# Designing a minibinder against a Halobacteriales nuclease family protein

The target was a bifunctional nuclease family protein from Halobacteriales, possibly a single domain of it.

Target sequence: MDVTIDAVRVAVTDEGPQPIVVLAPDDDEDVLPIFIRLEEGVSIARGMEAEDIGRPLTHDLLLDVMEELGGRVERVVVSELSNHTYIAELHVQTPRGETVIDARPSDSLALAARTGANVEVAEEVFEDGRQSRAQFDDLQDIRDVAEIGP

The site centred on a target helix running from Thr58 to Leu69, with nonpolar side chains among acidic ones, flanked by strands and loops. A 71-residue minibinder met it mainly through its first and fourth helices.

Starting binder: HWTEEQIERVAKKISDHEPPFREDNVEERLRELRDGQTETALRKVGKTAPKIPSPERARNMALMFRVLASL

Predicted structure:
């Protein structure tokens, strides 16, 4: 099913900030929250910015070298939940055809945010992980509690 | 299949990245990937991960070369 990166939220806990990337389908009361590390959330949030706002991160370098060699991110799929860990697929068009690379959701979403590539969640993954959007709408946005640029 | 100019440009981008990955022999790794020696190249990247003690940076380097191997 098609989703968008709605926001990178932060729950403030006794152990510090807990970033959560929120994947939202169109016209649904539920979302897929994915718990990620702070540096990963910062990268996704930077990818969502309309303009470059800092020193290139690893994900910026990766896209630069991929494009140099004729590759293009086609789509990202959150395809599996196994042992409490989400797994993503990075679908890349290359001069030699399509290829699929297993990656963390955070890396794949960071690339999707930068490229505007479609983001998908497998139906069974969404059903297993869906939570009410209302649980996340009042959380702070990562851009309000962390430095994402220079 | 990549030209020598493409290999040189890509190797420079990786080597000049800040903070630097400090991956020696990036050009050689790219030539190994071009020549179909993917397992060898990826194994060598795993042994020459950045000297900065960060598991995240090591995972980033591994992701970088796994993606390059797919191109």
């Amino acid at each position: 099913m098609d989703v968008t990166i709605d926001a990178v939220r932060v729950a403030v806990t006794d152990e510090g900030p807990q970033p959560i990337v929120v994947l939202a389908p169109d016209d649904d009361e539920d979302v897929l929250p994915i718990f990620i590390r702070l540096e990963e959330g910062v990268s996704i949030a930077r990818g969502m910015e309309a303009e470059d706002i800092g020193r290139p991160l690893t994900h910026d370098l990766l896209l630069d070298v991929m494009e140099e060699l004729g590759g293009r991110v086609e789509r990202v799929v959150v395809s599996e939940l196994s042992n409490h860990t989400y797994i993503a697929e990075l679908h890349v068009q290359t001069p030699r055809g399509e290829t699929v690379i297993d990656a963390r959701p955070s890396d794949s979403l960071a690339l999707a945010a930068r490229t505007g590539a479609n983001v998908e969640v497998a139906e069974e993954v969404f059903e297993d992980g869906r939570q009410s959007r209302a649980q996340f709408d009042d959380l702070q946005d990562i851009r309000d509690v962390a430095e994402i640029g220079p | 299949h990549w030209t020598e100019e493409q290999i040189e440009r890509v190797a420079k981008k990786i080597s000049d990245h800040e903070p630097p990955f400090r991956e020696d022999n990036v050009e050689e790794r790219l030539r190994e990937l071009r020549d179909g020696q993917t397992e060898t190249a990826l194994r060598k990247v795993g042994k020459t991960a950045p000297k900065i003690p960060s598991p995240e940076r090591a995972r980033n380097m591994a992701l970088m070369f796994r993606v390059l191997a797919s191109l």

All structures and binding changes here were computational predictions, not observations.

## Trial 1

Four binder swaps came together: histidine 17 to arginine, valine 67 to leucine, leucine 68 to alanine and leucine 71 to aspartate. On the target, the old residues had touched, respectively, Pro56 and Leu61; Leu62 and Ile101; Val65; and Met66, Leu69 and Thr94. The set was expected to hurt greatly and gave no reliable pose. Charge beside nonpolar groups may have contributed, but no swap was isolated.

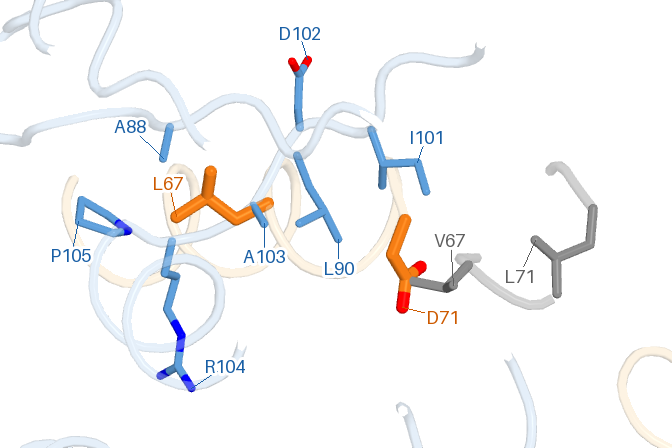
Leucine 71 to aspartate and valine 67 to leucine, overlaid on the earlier pose near target Leu90 and Ile101, with old side chains gray, new ones orange and target residues blue. The close-ups each come from a single predicted structure, whose polar contacts are dashed; the discussion ignores those that don't recur across predictions.

## Trial 2

The binder's isoleucine 14, which only grazed target Leu61 and Val65, went to threonine. By the score this was far inferior, with no dependable pose. Such light contacts hardly explained the loss; perhaps the isoleucine also supported the binder's own fold.

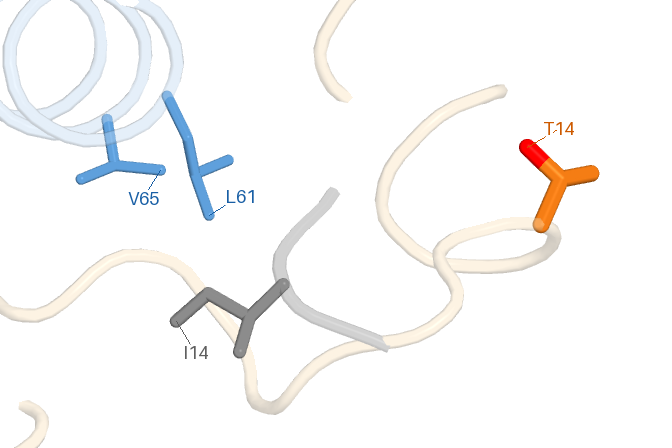
Isoleucine 14 to threonine, overlaid on the earlier pose beside target Leu61 and Val65.

## Trial 3

The binder swaps were arginine 9 to tryptophan, phenylalanine 21 to lysine, arginine 59 to leucine and arginine 66 to glutamate. Arg9 had formed a salt bridge with target Glu68, and Phe21 had rested on target Thr58 and Leu61. Arg59 had sat near target Arg37 and Arg104, while Arg66 had hydrogen-bonded to the backbone of target Asp102.

The variant was far inferior by the score and could not be placed confidently. Trading three arginines away may have suited this acidic target poorly.

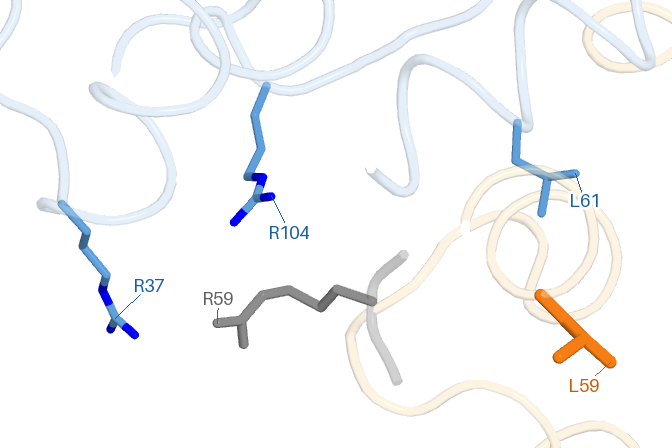
Arginine 59 to leucine, overlaid on the earlier pose near target Arg37, Leu61 and Arg104.

## Trial 4

The binder's last residue changed alone, leucine 71 to glutamine. It had lain against target Met66, Leu69 and Thr94, its backbone hydrogen-bonded to target Arg96. The swap was expected to hurt badly, and no convincing pose emerged. A polar amide probably could not replace leucine on this mostly greasy patch.

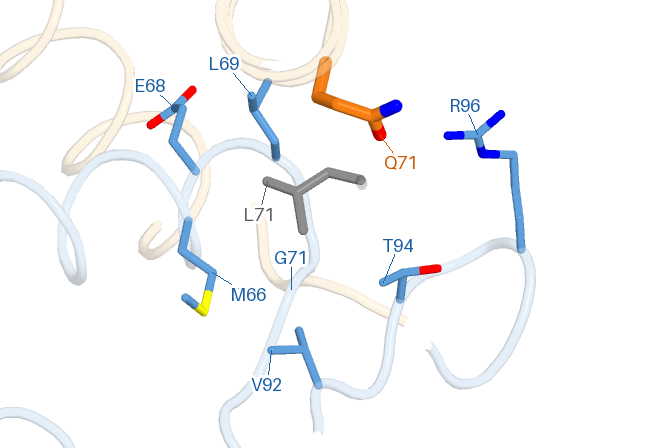
Leucine 71 to glutamine, overlaid on the earlier pose near target Met66, Leu69 and Thr94.

## Trial 5

This trial combined valine 10 to asparagine, isoleucine 14 to phenylalanine, serine 70 to glutamine and leucine 71 to phenylalanine. Binder Val10 had touched target Val65, Glu68 and Leu69, and Ser70 had touched target Thr99 and Ile101; Ile14 and Leu71 sat as described above. The score put the variant far below the start, and its placement was uncertain. Added polarity at 10 or added bulk elsewhere could have been responsible.

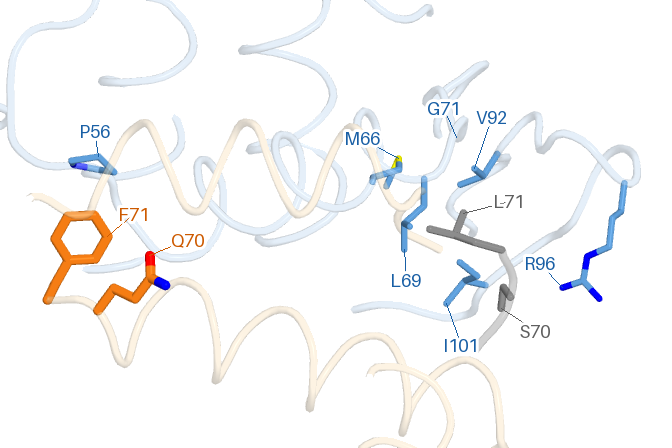
Leucine 71 to phenylalanine and serine 70 to glutamine, overlaid on the earlier pose near target Met66, Leu69 and Ile101.

## Trial 6

The binder took valine 10 to leucine, isoleucine 14 to valine, leucine 63 to tyrosine and leucine 68 to aspartate. Val10, Ile14 and Leu68 had all bordered target Val65, while Leu63 had met target Leu62 and Asp107. Together the swaps were expected to hurt severely, leaving no trustworthy pose. A carboxylate facing target Val65 was one plausible cause.

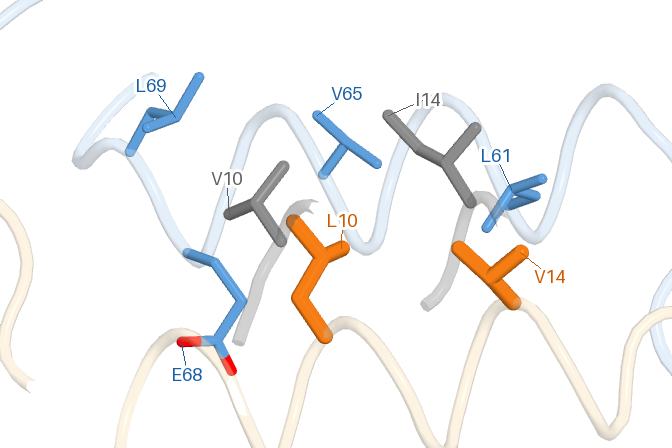
Valine 10 to leucine and isoleucine 14 to valine, with target Leu61, Val65, Glu68 and Leu69.

## Trial 7

The swaps were phenylalanine 21 to isoleucine, arginine 59 to phenylalanine, methionine 64 to phenylalanine and valine 67 to leucine. Binder Phe21, Met64 and Val67 had between them covered target Thr58, Leu61, Leu62 and Ile101, with Arg59 near target Arg104. The result was far inferior by the score.

The binder shifted. Phe59 leaned on target Arg104, Phe64 added target Val65, and Leu67 added target Met66 and Val92. However, Ile21 merely brushed target Leu61, Asn60 lost its hydrogen bond to target Thr58, and Leu68 left target Val65. Larger side chains may have gained local contacts at the expense of the overall fit.

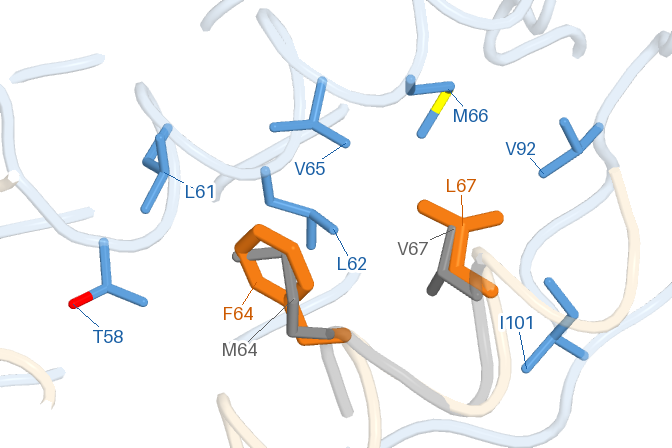
Valine 67 to leucine and methionine 64 to phenylalanine, with target Leu61, Leu62, Val65, Met66 and Ile101.

## Trial 8

Here the binder received serine 15 to alanine, serine 54 to asparagine, glutamate 56 to histidine and serine 70 to alanine. Ser15 and Ser54 had no lasting target contact, and Ser70 had touched target Thr99 and Ile101. Glu56 had paired with target Arg104 but lay close to target Glu39, Glu40 and Asp107. The set was expected to help greatly, and all four swaps were carried forward.

His56 now lay against target Glu39 and Glu40, Asn54 hydrogen-bonded to that Glu39, and Ala70 touched target Ile101. Ala15 stayed out of contact. At target Thr58, binder Met61 gained packing and Asn60 lost its hydrogen bond. Relief of charge repulsion was a likely benefit, though no swap was tested separately.

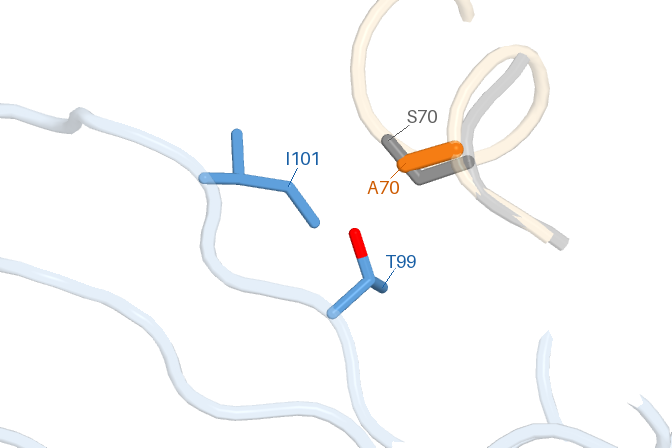
Serine 70 to alanine, with target Thr99 and Ile101.

## Trial 9

Binder histidine 17 went to phenylalanine. It had hydrogen-bonded to the backbone of target Pro56 and touched that residue along with target Thr58 and Leu61. The score was about level with the best design so far, so histidine stayed. Phe17 kept the packing and added target Leu57, perhaps offsetting the lost hydrogen bond.

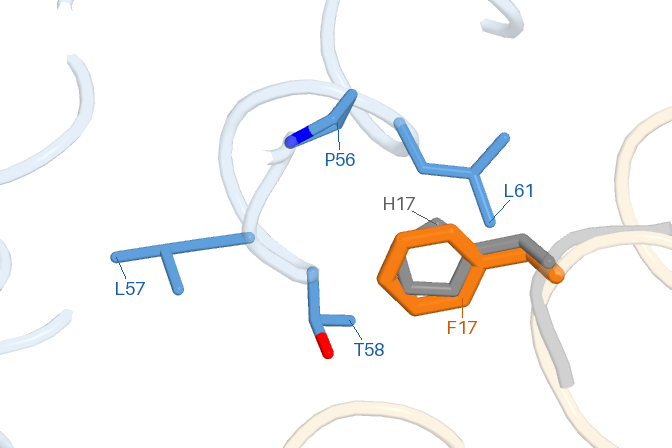
Histidine 17 to phenylalanine, with target Pro56, Leu57, Thr58 and Leu61.

## Trial 10

The swap was leucine 71 to lysine, at the binder position covering target Met66, Leu69 and Thr94. It was expected to hurt heavily, and no clear pose was found. A positive charge probably suited neither the nonpolar patch nor the nearby target Arg96.

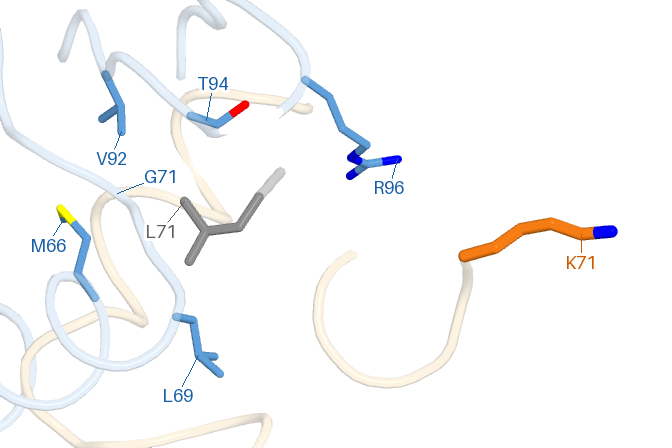
Leucine 71 to lysine, overlaid on the earlier pose near target Met66, Leu69 and Arg96.

## Trial 11

This variant carried glutamine 6 to phenylalanine, histidine 56 to tyrosine, leucine 63 to tyrosine and leucine 68 to methionine. Binder Gln6 had hydrogen-bonded to the backbone of target Glu68. The others had touched, respectively, the target's Glu39 and Glu40; Leu62 and Asp107; and Val65. By the score it was far inferior, without a reliable pose. The new rings may have crowded the interface, but blame could not be assigned.

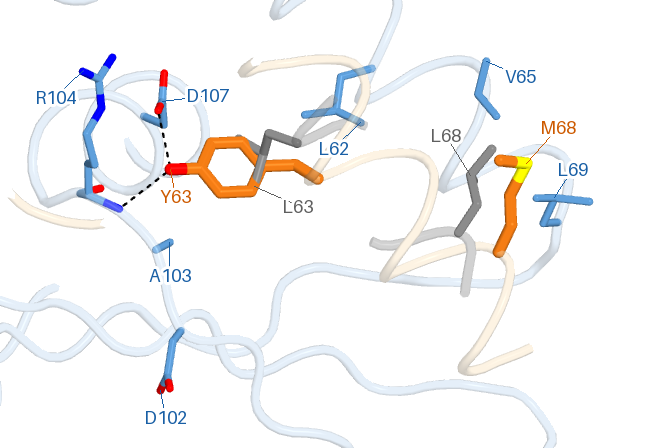
Leucine 63 to tyrosine and leucine 68 to methionine, with target Leu62, Val65 and Asp107.

## Trial 12

Binder leucine 63, which rested on target Leu62 and Asp107, was cut back to alanine. This was expected to make little difference and was not kept. Ala63 only skimmed target Asp107, and binder Arg66 lost its hydrogen bond, but binder Ile14 and Met61 gained packing on target Leu61. Small adjustments elsewhere may have compensated.

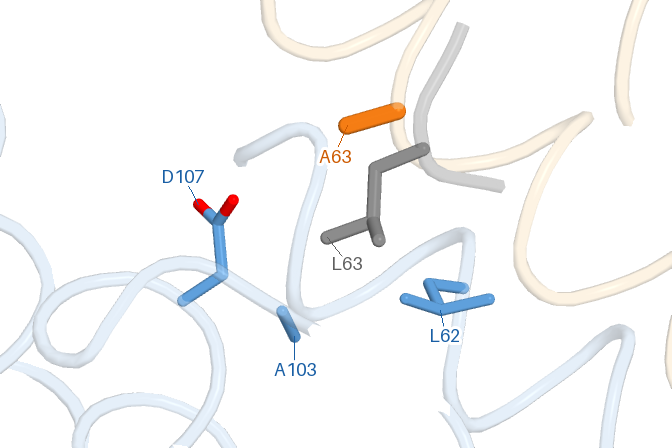
Leucine 63 to alanine, with target Leu62, Ala103 and Asp107.

## Trial 13

Next came leucine 71 to proline, replacing the binder residue that touched target Met66, Leu69 and Thr94 and bonded to target Arg96. The score judged it far inferior. The pose moved, Pro71 held no stable target contact, and binder Val67 left target Leu62. Proline's short, rigid ring probably could not reach the patch and may have distorted the binder's end.

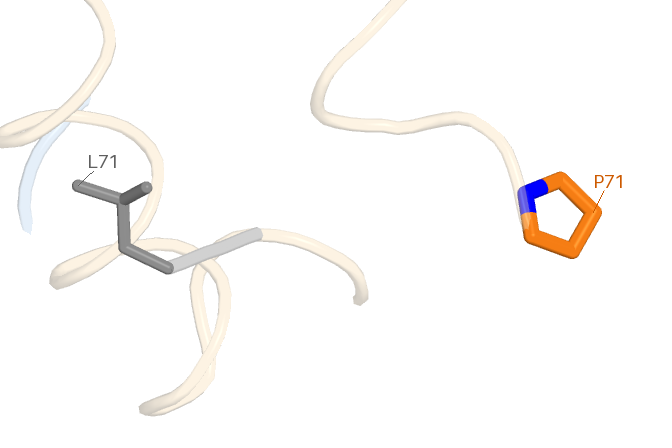
Leucine 71 to proline, with the old binder overlaid on the new pose and no target residue close enough to draw.

## Trial 14

Binder valine 67, seated against target Leu62 and Ile101, went to serine. The swap was expected to hurt greatly, and the binder had no well-defined placement. A small hydroxyl side chain likely left this nonpolar space poorly filled.

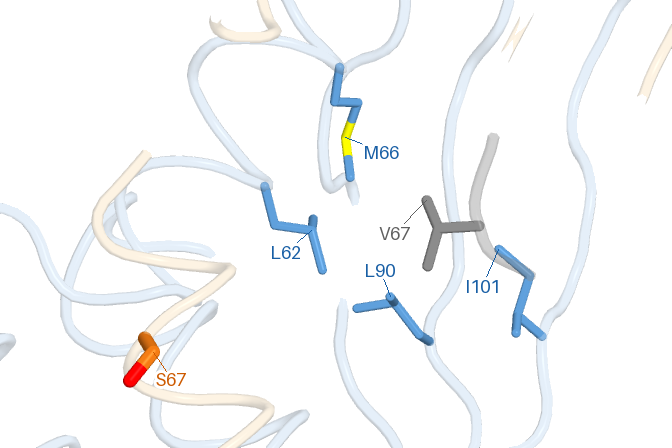
Valine 67 to serine, overlaid on the earlier pose near target Leu62, Met66, Leu90 and Ile101.

## Trial 15

The swap was methionine 64 to tyrosine, where the binder had covered target Leu61, Leu62 and Val65. It came out far inferior by the score. Tyr64 kept both leucines but traded target Val65 for Thr58. Binder Asn60 regained its hydrogen bond, while His56 lost target Glu40 and Met61 lost target Thr58. As phenylalanine had in trial 7, a rigid ring accompanied a loss, suggesting that flexible methionine fitted better.

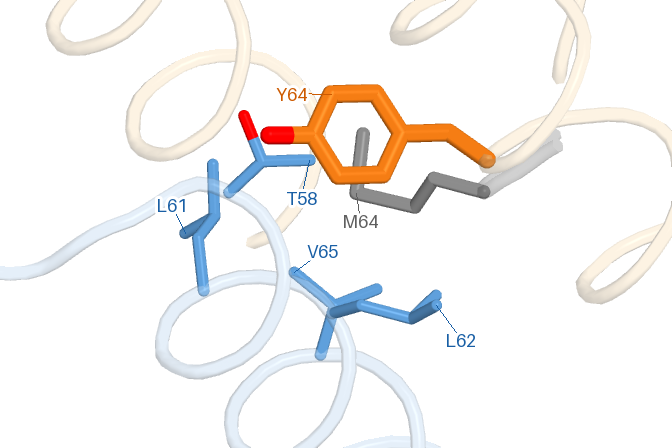
Methionine 64 to tyrosine, with target Thr58, Leu61, Leu62 and Val65.

## Trial 16

Binder leucine 68, which touched target Val65, went to tryptophan. This was expected to hurt substantially and yielded no credible pose. The indole was probably too large for the space against the target helix.

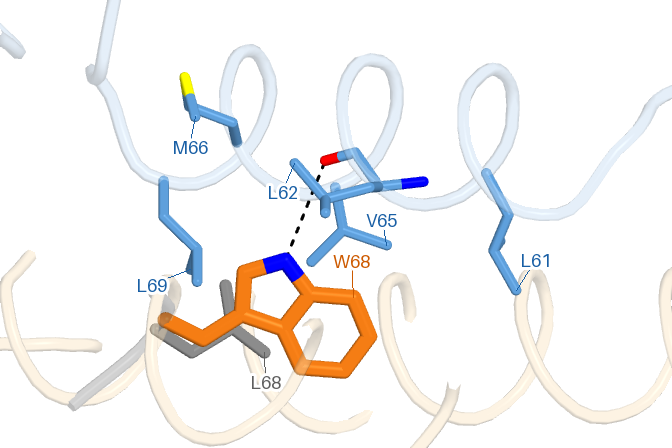
Leucine 68 to tryptophan, with target Leu61, Leu62, Val65, Met66 and Leu69.

## Trial 17

Binder asparagine 60 went to valine. It still touched target Thr58 but had not hydrogen-bonded to it since trial 8. The variant was superior by the score and became the best design so far.

Val60 packed against target Thr58 and His59. Binder Trp2 gained a hydrogen bond to the backbone of target Leu69, Ile14 settled on target Val65, and Met61 reached target Leu61, although Val67 left target Leu62. Replacing an amide that lacked a target partner with a compact nonpolar group probably made burial cheaper.

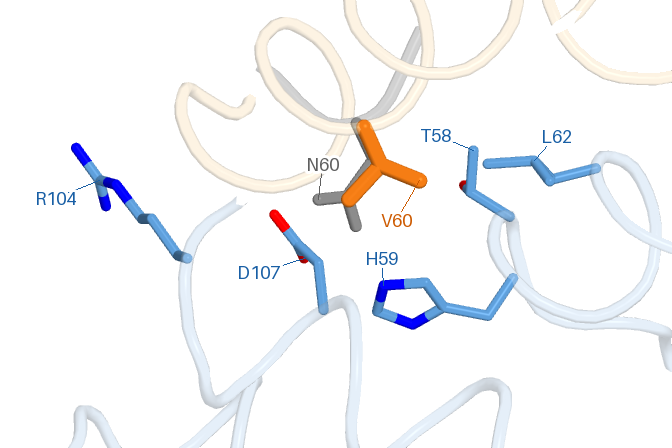
Asparagine 60 to valine, with target Thr58, His59 and Leu62.

## Trial 18

The swap was leucine 71 to methionine. The binder's leucine had touched target Met66, Leu69, Gly71 and Thr94, with its backbone bonded to target Arg96. The change was expected to hurt and was dropped.

Met71 kept all of these except target Gly71. Binder His17 gained packing on target Pro56 and Leu57, but Trp2 lost its hydrogen bond and Lys13 its salt bridge with target Asp64. Methionine's greasiness likely preserved the local contacts, while its shape fitted less well than leucine's.

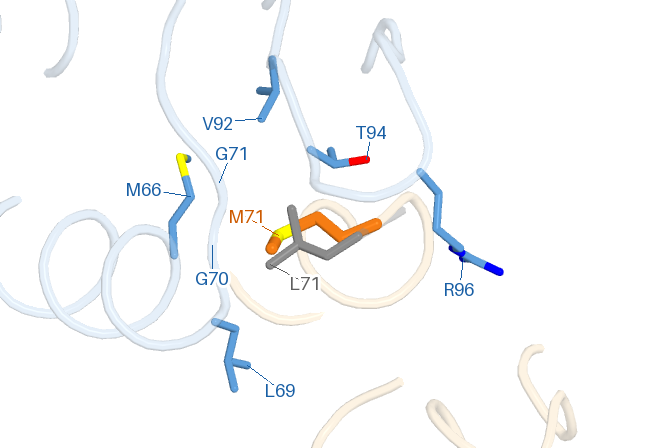
Leucine 71 to methionine, with target Met66, Leu69, Gly71, Thr94 and Arg96.

## The final design

The best design overall came from trial 17, combining serine 15 to alanine, serine 54 to asparagine, glutamate 56 to histidine, asparagine 60 to valine and serine 70 to alanine. It was far superior to the start by the score, with a confidently predicted interface.

Final binder: HWTEEQIERVAKKIADHEPPFREDNVEERLRELRDGQTETALRKVGKTAPKIPNPHRARVMALMFRVLAAL

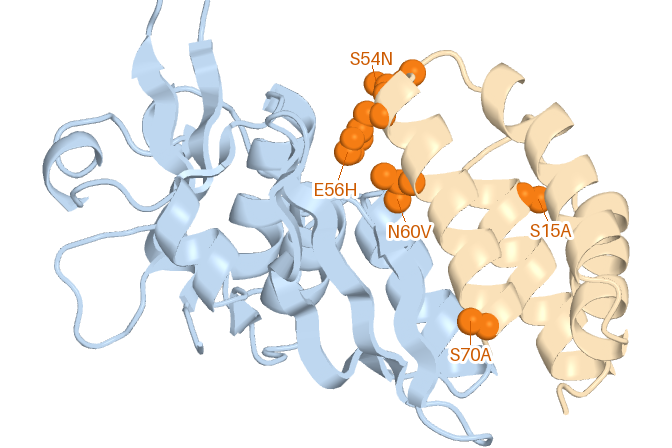
The whole final complex, with the target pale blue, the binder pale orange and side chains that differ from the start as orange spheres.

## What this target wants

The predictions favored nonpolar, nonaromatic side chains along the target helix: binder Ile14, Val60, Met64, Val67 and Leu68, with Leu71 against target Met66 and Leu69. Position 71 was demanding, since glutamine, lysine, proline and even methionine each did worse alone. Other swaps to avoid were threonine at 14, serine at 67, tyrosine at 64 and tryptophan at 68. Position 17 accepted histidine or phenylalanine, and position 63 leucine or alanine.

Near target Glu39 and Glu40, the predictions favored Asn54 and His56 over the original serine and glutamate, though only as part of a group that included Ala15 and Ala70. Binder Arg9, Lys13 and Arg59 formed modelled salt bridges with target Glu68, Asp64 and Glu40, respectively, but none was tested alone. Overall, the predictions favored a closely fitted nonpolar centre, with neutral or positive side chains facing the target's acidic rim.